Reshaping a nanobody against a bacterial coiled-coil protein

The starting design is a nanobody with no settled way of sitting on its target, a coiled-coil protein from Gammaproteobacteria. The structures here are computed, and every effect on binding is a prediction drawn from them, with nothing measured.

Target sequence: MDRDAEVLEIYHRNISKEEKIHLLEEMALDLRNEMEAQDQNMHPEIHNKLAEGLRLATNFIRELQSLNKS

Starting nanobody: EVQLVESGGGLVQPGGSLRLSCAASGFTFSSSIMSWVRQAPGKGLEWIGRIYGFGYIVYNPSLKSLVTISRDNSKNTLYLQMNSLRAEDTATYYCAKDDPGGSGSYYSIGGVDYWGQGTTVTVSS

Structure prediction before any mutation:
Amino acid sequence: MDRDAEVLEIYHRNISKEEKIHLLEEMALDLRNEMEAQDQNMHPEIHNKLAEGLRLATNFIRELQSLNKS
Amino acid sequence: EVQLVESGGGLVQPGGSLRLSCAASGFTFSSSIMSWVRQAPGKGLEWIGRIYGFGYIVYNPSLKSLVTISRDNSKNTLYLQMNSLRAEDTATYYCAKDDPGGSGSYYSIGGVDYWGQGTTVTVSS
């Protein structure tokens, strides 16, 4: 229900960076599809919560991808 | 070696505002998870909030309306802005390098790798 909490759970999970990226990419796709599928019947506040979760997942993916450069 | 040095504490009147700073060195600040924690005289530690490398913040829900955490990765500096200060906000404020671990609550402090020495804020009329 709290999509930010779901994203945080994946990010902090004791698994490889590559697996975290994969799971976060799957979650970002699911969030995007949910926003598109429910667009006509979705309360704006719910849409905004999904968008916040999507943005968070995307930022973590970018962060995890950049760690190989250090 | 990791060093965290807080500054900006002092005496402030009720209703006033104060910005605390934490200068960090000895680690890669821009990808670190950082927290602010405070301890009122004679009380236990109270976690204020956590900020991730790209700026996402998780606050203690009871303090969320009173404080703003920010960071400047180009200056290796963590900030705590406090507004509308009250006597109960009198405390020593600590900067912490946070490691929340694999599982657990994301709305409280996880494991702290390193602490600063603290800066004291006194709110007195």

Residues are numbered sequentially along each chain, without an antibody numbering scheme. Each trial is built on and compared with the reference, meaning the best design so far.

The first trial is Y107N, in the binder's CDR3 loop. Without a reliable pose, Tyr107 has no partners I can name. My guess from the modeling is that the swap leaves binding about unchanged. The nanobody is no more settled with the smaller amide than with the ring, and the starting design remains the reference.

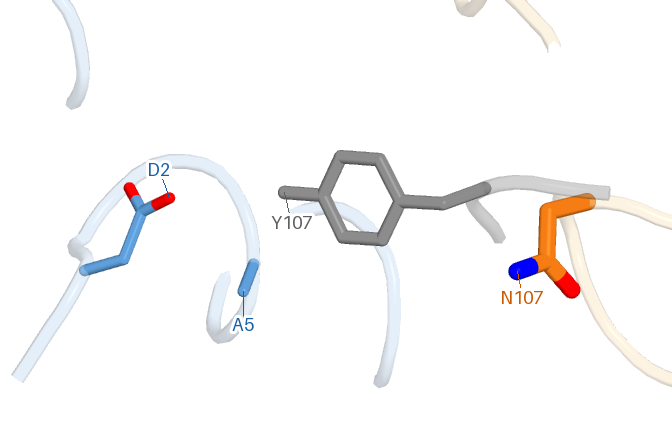
Y107N beside target Asp2 and Ala5, with the old side chain in gray, the new one in orange and target residues in blue. Dashes in these pictures mark polar contacts in a single prediction; the discussion ignores those that don't recur across predictions.

Y56L replaces a CDR2 tyrosine whose contacts are equally uncertain. This variant is one to drop, as it is predicted to bind worse. Leucine gives up both the aromatic ring and the hydroxyl, but with the pose still unresolved I cannot say which matters.

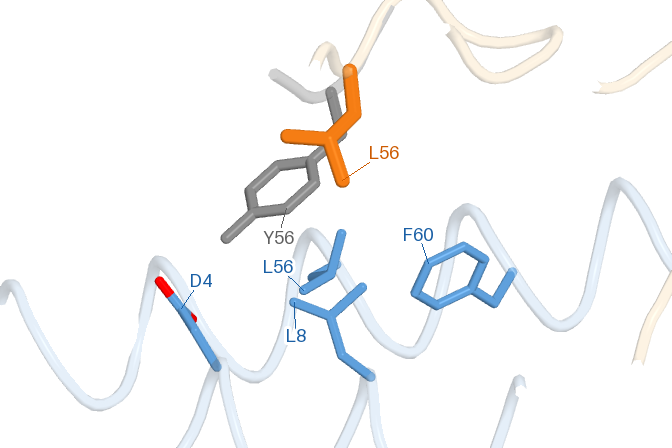
Y56L with target Asp4, Leu8, Leu56 and Phe60.

G53K puts a long, positively charged side chain in CDR2, where Gly53 has no assignable contacts. Our model estimates that binding hardly changes. The complex still has no dependable arrangement, and the lysine is not kept.

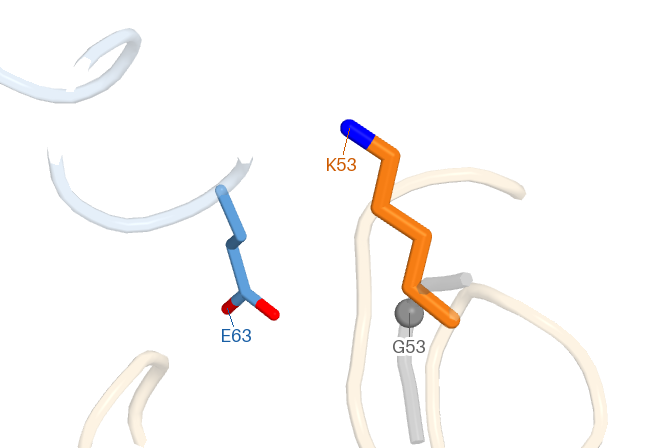
G53K with target Glu63.

G53S gives the same glycine a short side chain with a hydroxyl. Of the two, the reference and the variant, the better predicted binder is the variant. There is now a credible pose, in which Ser53 hydrogen-bonds to target Glu63 and CDR2 lies against the target's helices. A small polar group may fit here in a way the long lysine does not, and it may also steady the loop. G53S is carried forward.

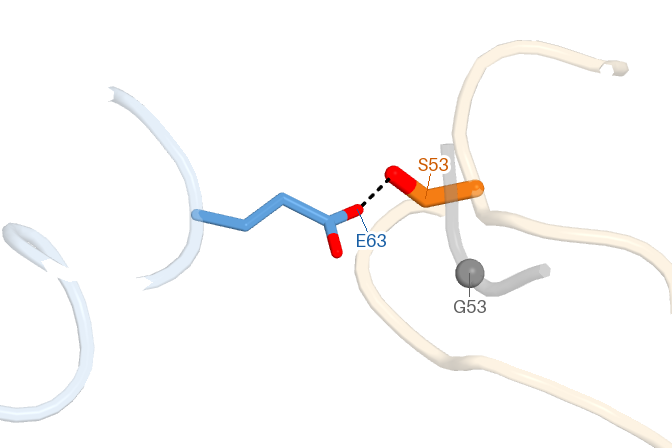
G53S with target Glu63.

F54M changes the next CDR2 residue, whose ring rests against target Leu56, Asn59 and Phe60. I expect this swap to weaken binding. Met54 reaches the same residues, so the list of partners does not explain the loss. Probably a flat, rigid ring covers this largely nonpolar patch better than a flexible chain does. Phe54 stays.

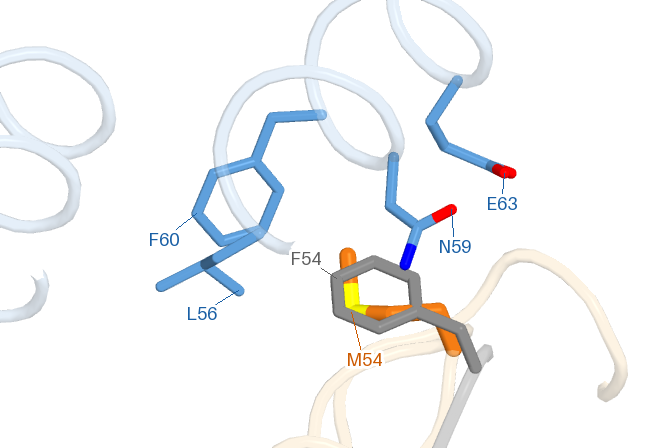
F54M with target Leu56, Asn59, Phe60 and Glu63.

P100T alters a CDR3 proline that lies against target His12 and hydrogen-bonds to it through the backbone. The variant is a drop, with weaker modeled binding. Thr100 loses those interactions and only grazes target Tyr11, Glu63 and Leu67. Proline restricts the backbone, and I suspect it helps hold the loop in a shape that meets the target.

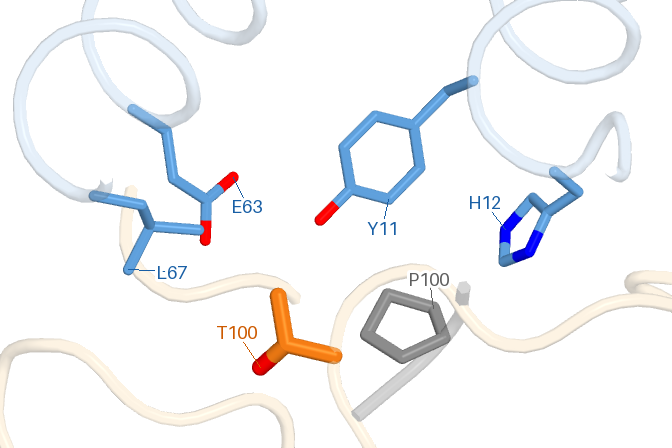
P100T with target Tyr11, His12, Glu63 and Leu67.

Y107N comes up again, now on the G53S background, where Tyr107 makes no lasting contact with the target. Our model estimates that the swap boosts binding. Asn107 makes no lasting contact either, so any explanation is indirect, perhaps a shift in the conformations CDR3 prefers. A swap that made no difference in an unsettled design can evidently count once there is a pose. The reference becomes G53S+Y107N.

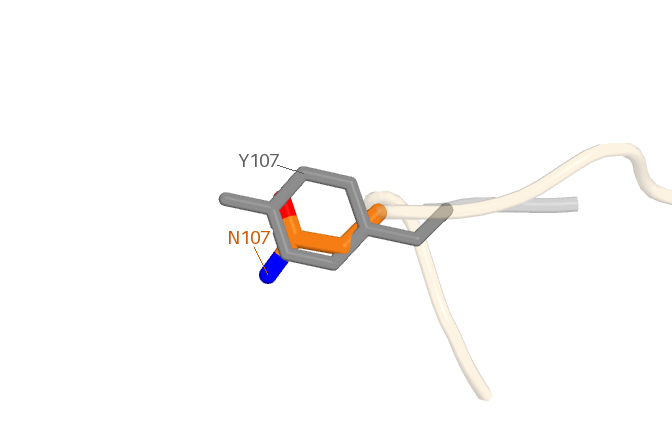
Y107N, with no target residue near enough to draw.

G101W adds a large indole to CDR3, where Gly101 just brushes target Lys20. Between this variant and the reference, neither is predicted to be the better binder. Trp101 lies against target Lys17, Lys20 and Leu64, but the added surface may only repay the cost of fitting a bulky residue into a glycine-rich loop. The glycine is retained.

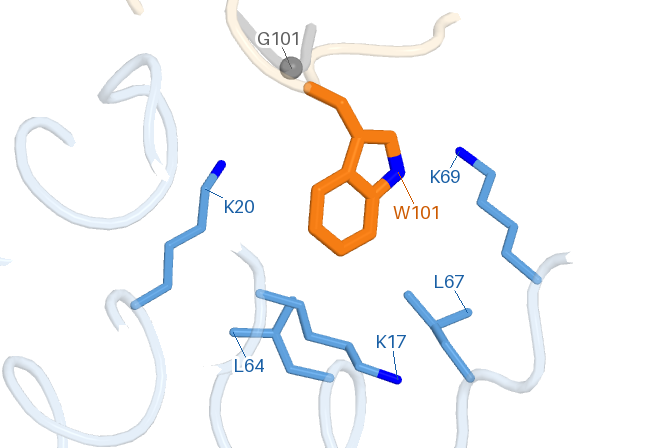
G101W with target Lys17, Lys20, Leu64, Leu67 and Lys69.

S105Y enlarges a CDR3 serine that makes only glancing contact with target His12. My reading of the prediction is that it weakens binding severely. Tyr105 finds no stable partner, and neighboring Gly104 loses its backbone-to-backbone hydrogen bond with target His12. The ring likely disturbs the local turn and pulls the main chain out of position, so the swap is discarded.

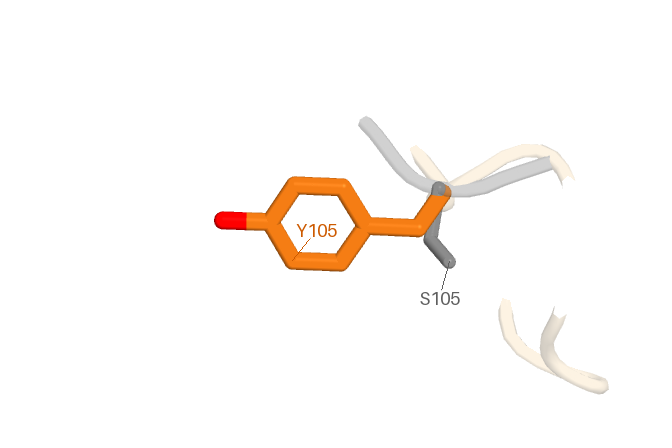
S105Y, with no target residue close enough to show.

Y52D replaces a CDR2 tyrosine that nestles against target Leu8, Tyr11 and Phe60 and hydrogen-bonds to His12. This one is a drop, predicted to bind far worse. With Asp52 the nanobody no longer has a reliable pose at all. A short carboxylate cannot fill the ring's space, and burying a charge on that nonpolar surface would presumably be costly.

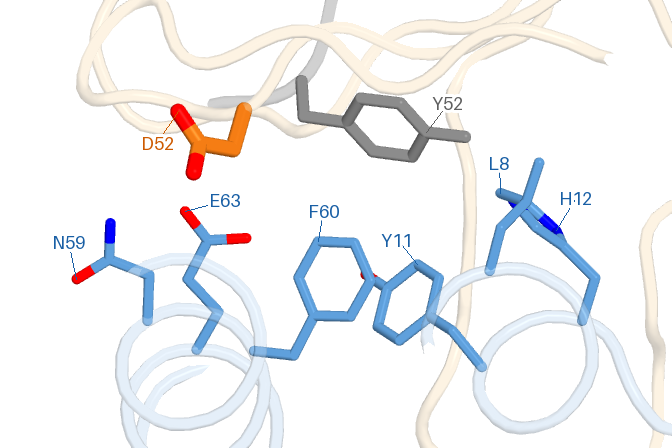
Y52D with target Leu8, Tyr11, His12, Asn59, Phe60 and Glu63.

I33W+Y56W changes two loops together. In CDR1, Ile33 leans on target Tyr11; in CDR2, Tyr56 contacts target Asp4, Leu8 and Leu56 and hydrogen-bonds to Asp4. Our model estimates that the pair greatly diminishes binding. Trp33 meets target Tyr11, His12 and Glu63, with a hydrogen bond to Glu63, and binder Ser103 picks up target Asn14. However, Trp56 loses the Asp4 hydrogen bond and the Leu8 contact, while binder Tyr52 comes away from target Tyr11. The extra bulk may disrupt the existing fit, though I cannot assign the loss to either swap alone. Neither is kept.

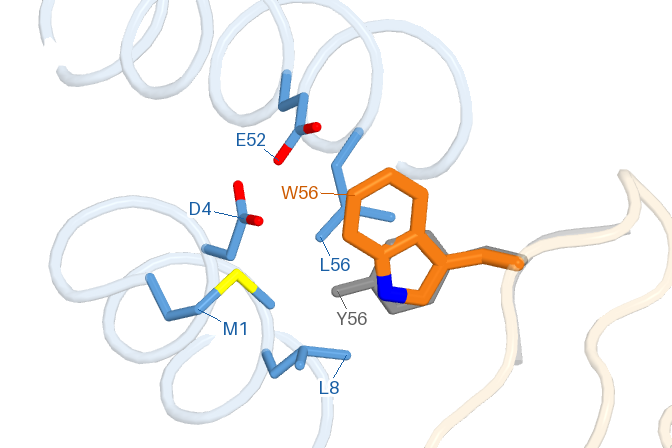
The Y56W swap of the pair, with target Met1, Asp4, Leu8, Glu52 and Leu56.

S105G removes the side chain of the serine that skims target His12. Of the two designs, the reference is predicted to bind better, and it stands. Gly105 still skims His12, binder Gly101 gains a backbone hydrogen bond to target Tyr11, and binder Ser103 reaches target Asn14. Those gains do not explain a loss; perhaps another glycine leaves this loop too mobile.

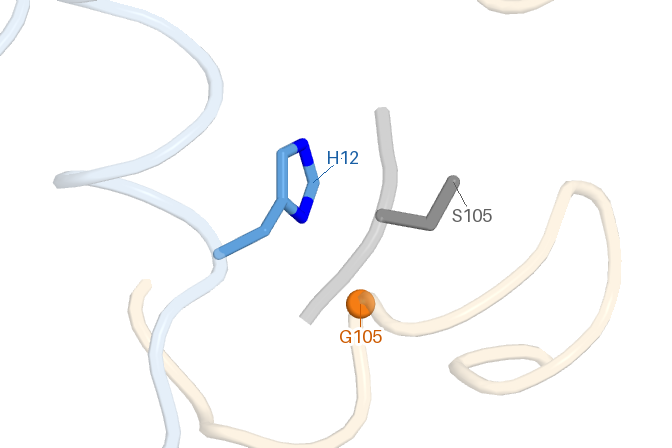
S105G with target His12, the old binder laid onto the new pose.

S105N puts an amide at the same position, again in place of serine's light touch on target His12. My guess from the model is that binding stays about the same. Asn105 keeps that touch, and binder Pro100 gains contact with target Tyr11. Taken with the tyrosine and glycine results, this suggests that a small polar residue here supports the loop's shape. Ser105 remains.

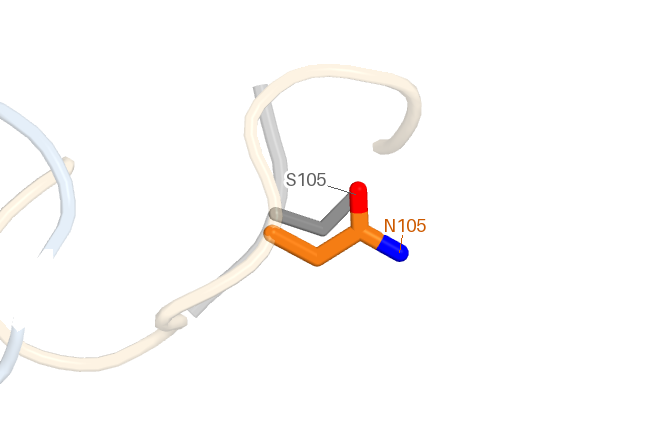
S105N, with no target residue within drawing distance.

I33D+S103G replaces the CDR1 isoleucine resting on target Tyr11 and a CDR3 serine that scarcely reaches target His12. The variant is a keeper, predicted to bind better. Asp33 hydrogen-bonds to Tyr11, although it also sits near the like charge of target Glu63. Gly103 remains marginal to His12, but the loop around it engages more: Pro100 settles against target Leu67, and the backbones of Gly101 and Gly102 hydrogen-bond to target Tyr11 and His12, respectively. The benefit could come from the aspartate, from a backbone rearrangement that glycine permits, or from both. The two swaps join G53S and Y107N in the reference.

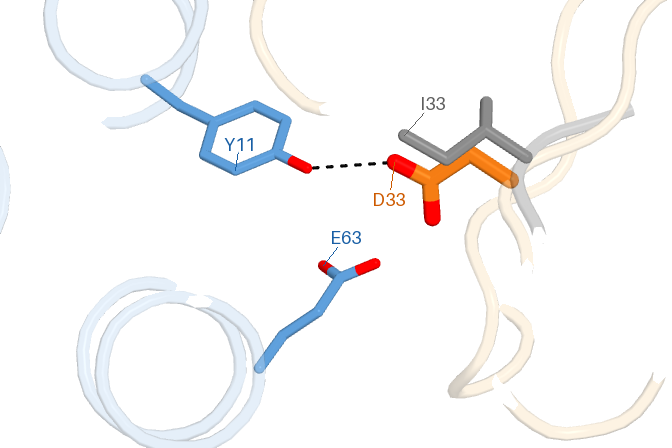
The I33D swap of the pair, with target Tyr11 and Glu63.

Y52W enlarges the CDR2 ring that now contacts target Leu8, Tyr11, His12 and Phe60 and hydrogen-bonds to His12. Our model estimates a large fall in binding. Trp52 keeps the aromatic neighbors but loses Leu8, and its hydrogen bond goes to Tyr11 instead. Elsewhere, binder Asp33 and Ser53 lose their hydrogen bonds to target Tyr11 and Glu63, and binder Arg50 leaves target His12. Aromatic character alone seems insufficient at a site that suits tyrosine's size and hydroxyl, and Tyr52 stays.

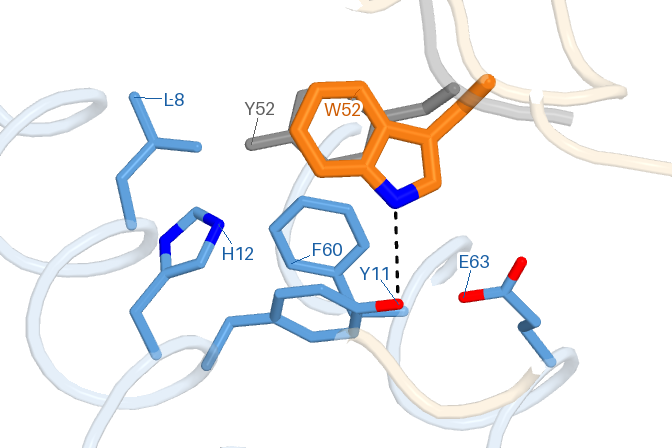
Y52W with target Leu8, Tyr11, His12, Phe60 and Glu63.

S31T adds a methyl group to a CDR1 serine at the fringe of target Glu63. Neither the reference nor the variant comes out ahead in predicted binding. Thr31 is just as peripheral, so the methyl probably has little to act on, and the reference is unchanged.

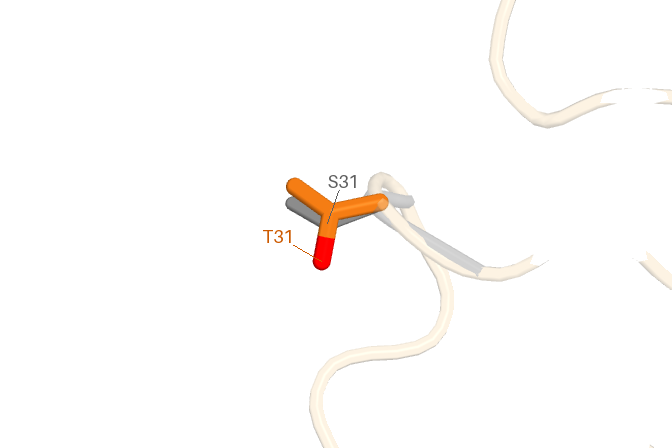
S31T, with no target residue close enough to include.

G101M replaces a glycine whose backbone now hydrogen-bonds to target Tyr11 and Lys20. I expect it to leave binding about where it is. Met101 lies along target Lys17 and Lys20, but those backbone bonds disappear, as does the one from binder Gly102 to target His12. As with tryptophan here, added packing seems to be offset by a cost to the loop. Gly101 is retained.

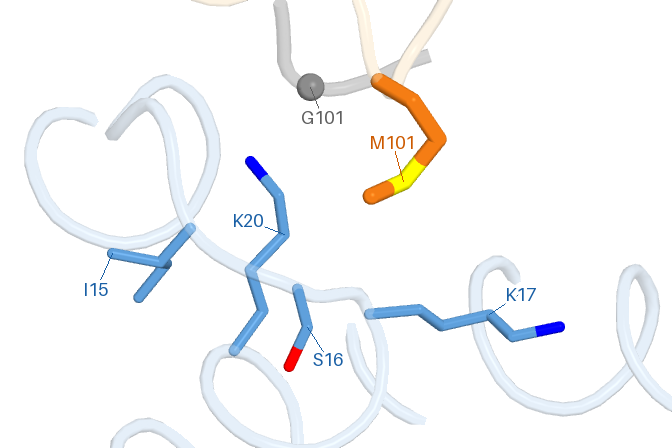
G101M with target Ile15, Ser16, Lys17 and Lys20, the old binder laid onto the new pose.

P100I+G104L changes two CDR3 residues: Pro100, which rests on target Leu67, and Gly104, whose backbone pairs with that of target His12. The variant is a drop, computed to bind worse. Ile100 keeps the Leu67 contact and Leu104 lies against His12, but the backbone pairing is gone, along with the hydrogen bonds from binder Gly101 to target Tyr11 and from Gly102 to His12. Proline and glycine probably set a geometry that these hydrophobic residues do not reproduce, though the trial cannot separate their effects.

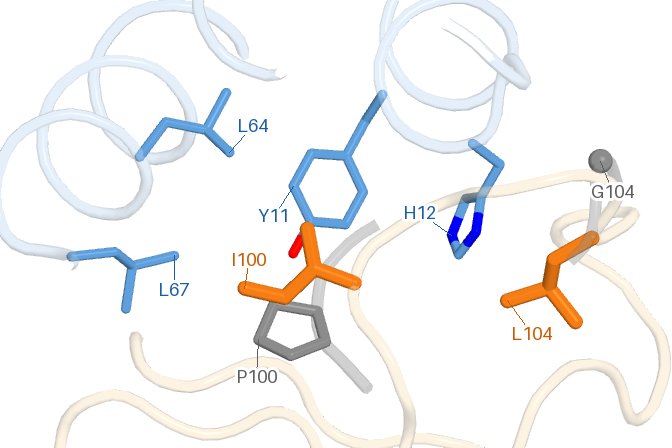
P100I+G104L with target Tyr11, His12, Leu64 and Leu67.

The best design overall is I33D+G53S+S103G+Y107N. It is predicted to bind far better than the start, with moderate confidence in the modeled interface.

Final nanobody: EVQLVESGGGLVQPGGSLRLSCAASGFTFSSSDMSWVRQAPGKGLEWIGRIYSFGYIVYNPSLKSLVTISRDNSKNTLYLQMNSLRAEDTATYYCAKDDPGGGGSYNSIGGVDYWGQGTTVTVSS

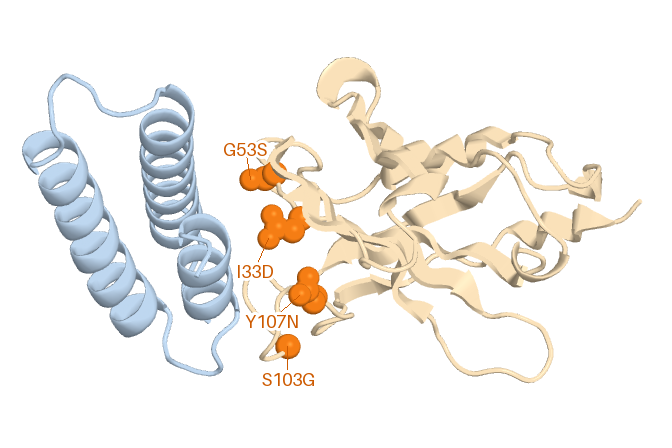
The whole final complex, with the target in pale blue, the binder in pale orange and the side chains that differ from the start as orange spheres.

For this target, the predictions favor an aromatic CDR2 laid across the helical surface around target Leu8, Tyr11, His12, Leu56 and Phe60. Binder Tyr52 is central, supplying both a fitted ring and a hydrogen bond to target His12. Binder Phe54 covers the adjoining patch, and Tyr56 combines packing with a hydrogen bond to target Asp4. Short polar residues suit the edge of this cluster, with Ser53 facing target Glu63 and Asp33 facing target Tyr11, although the aspartate is supported only in combination with S103G. Binder Arg50, Val58 and Tyr106 also contact the target, but no trial tests them.

In CDR3, the predictions favor residues that let the backbone reach target Tyr11, His12 and Lys20: proline at 100, glycines from 101 to 104, and a small polar side chain at 105. Asparagine is preferred to tyrosine at 107 once Ser53 is present, despite having no steady partner. The changes to avoid are a carboxylate or a larger ring at 52, methionine at 54, paired tryptophans at 33 and 56, threonine at 100, and either a bulky ring or glycine at 105. Extra hydrophobic contact from CDR3 brings no predicted gain in these trials, so I would preserve the loop's backbone hydrogen bonds before adding surface.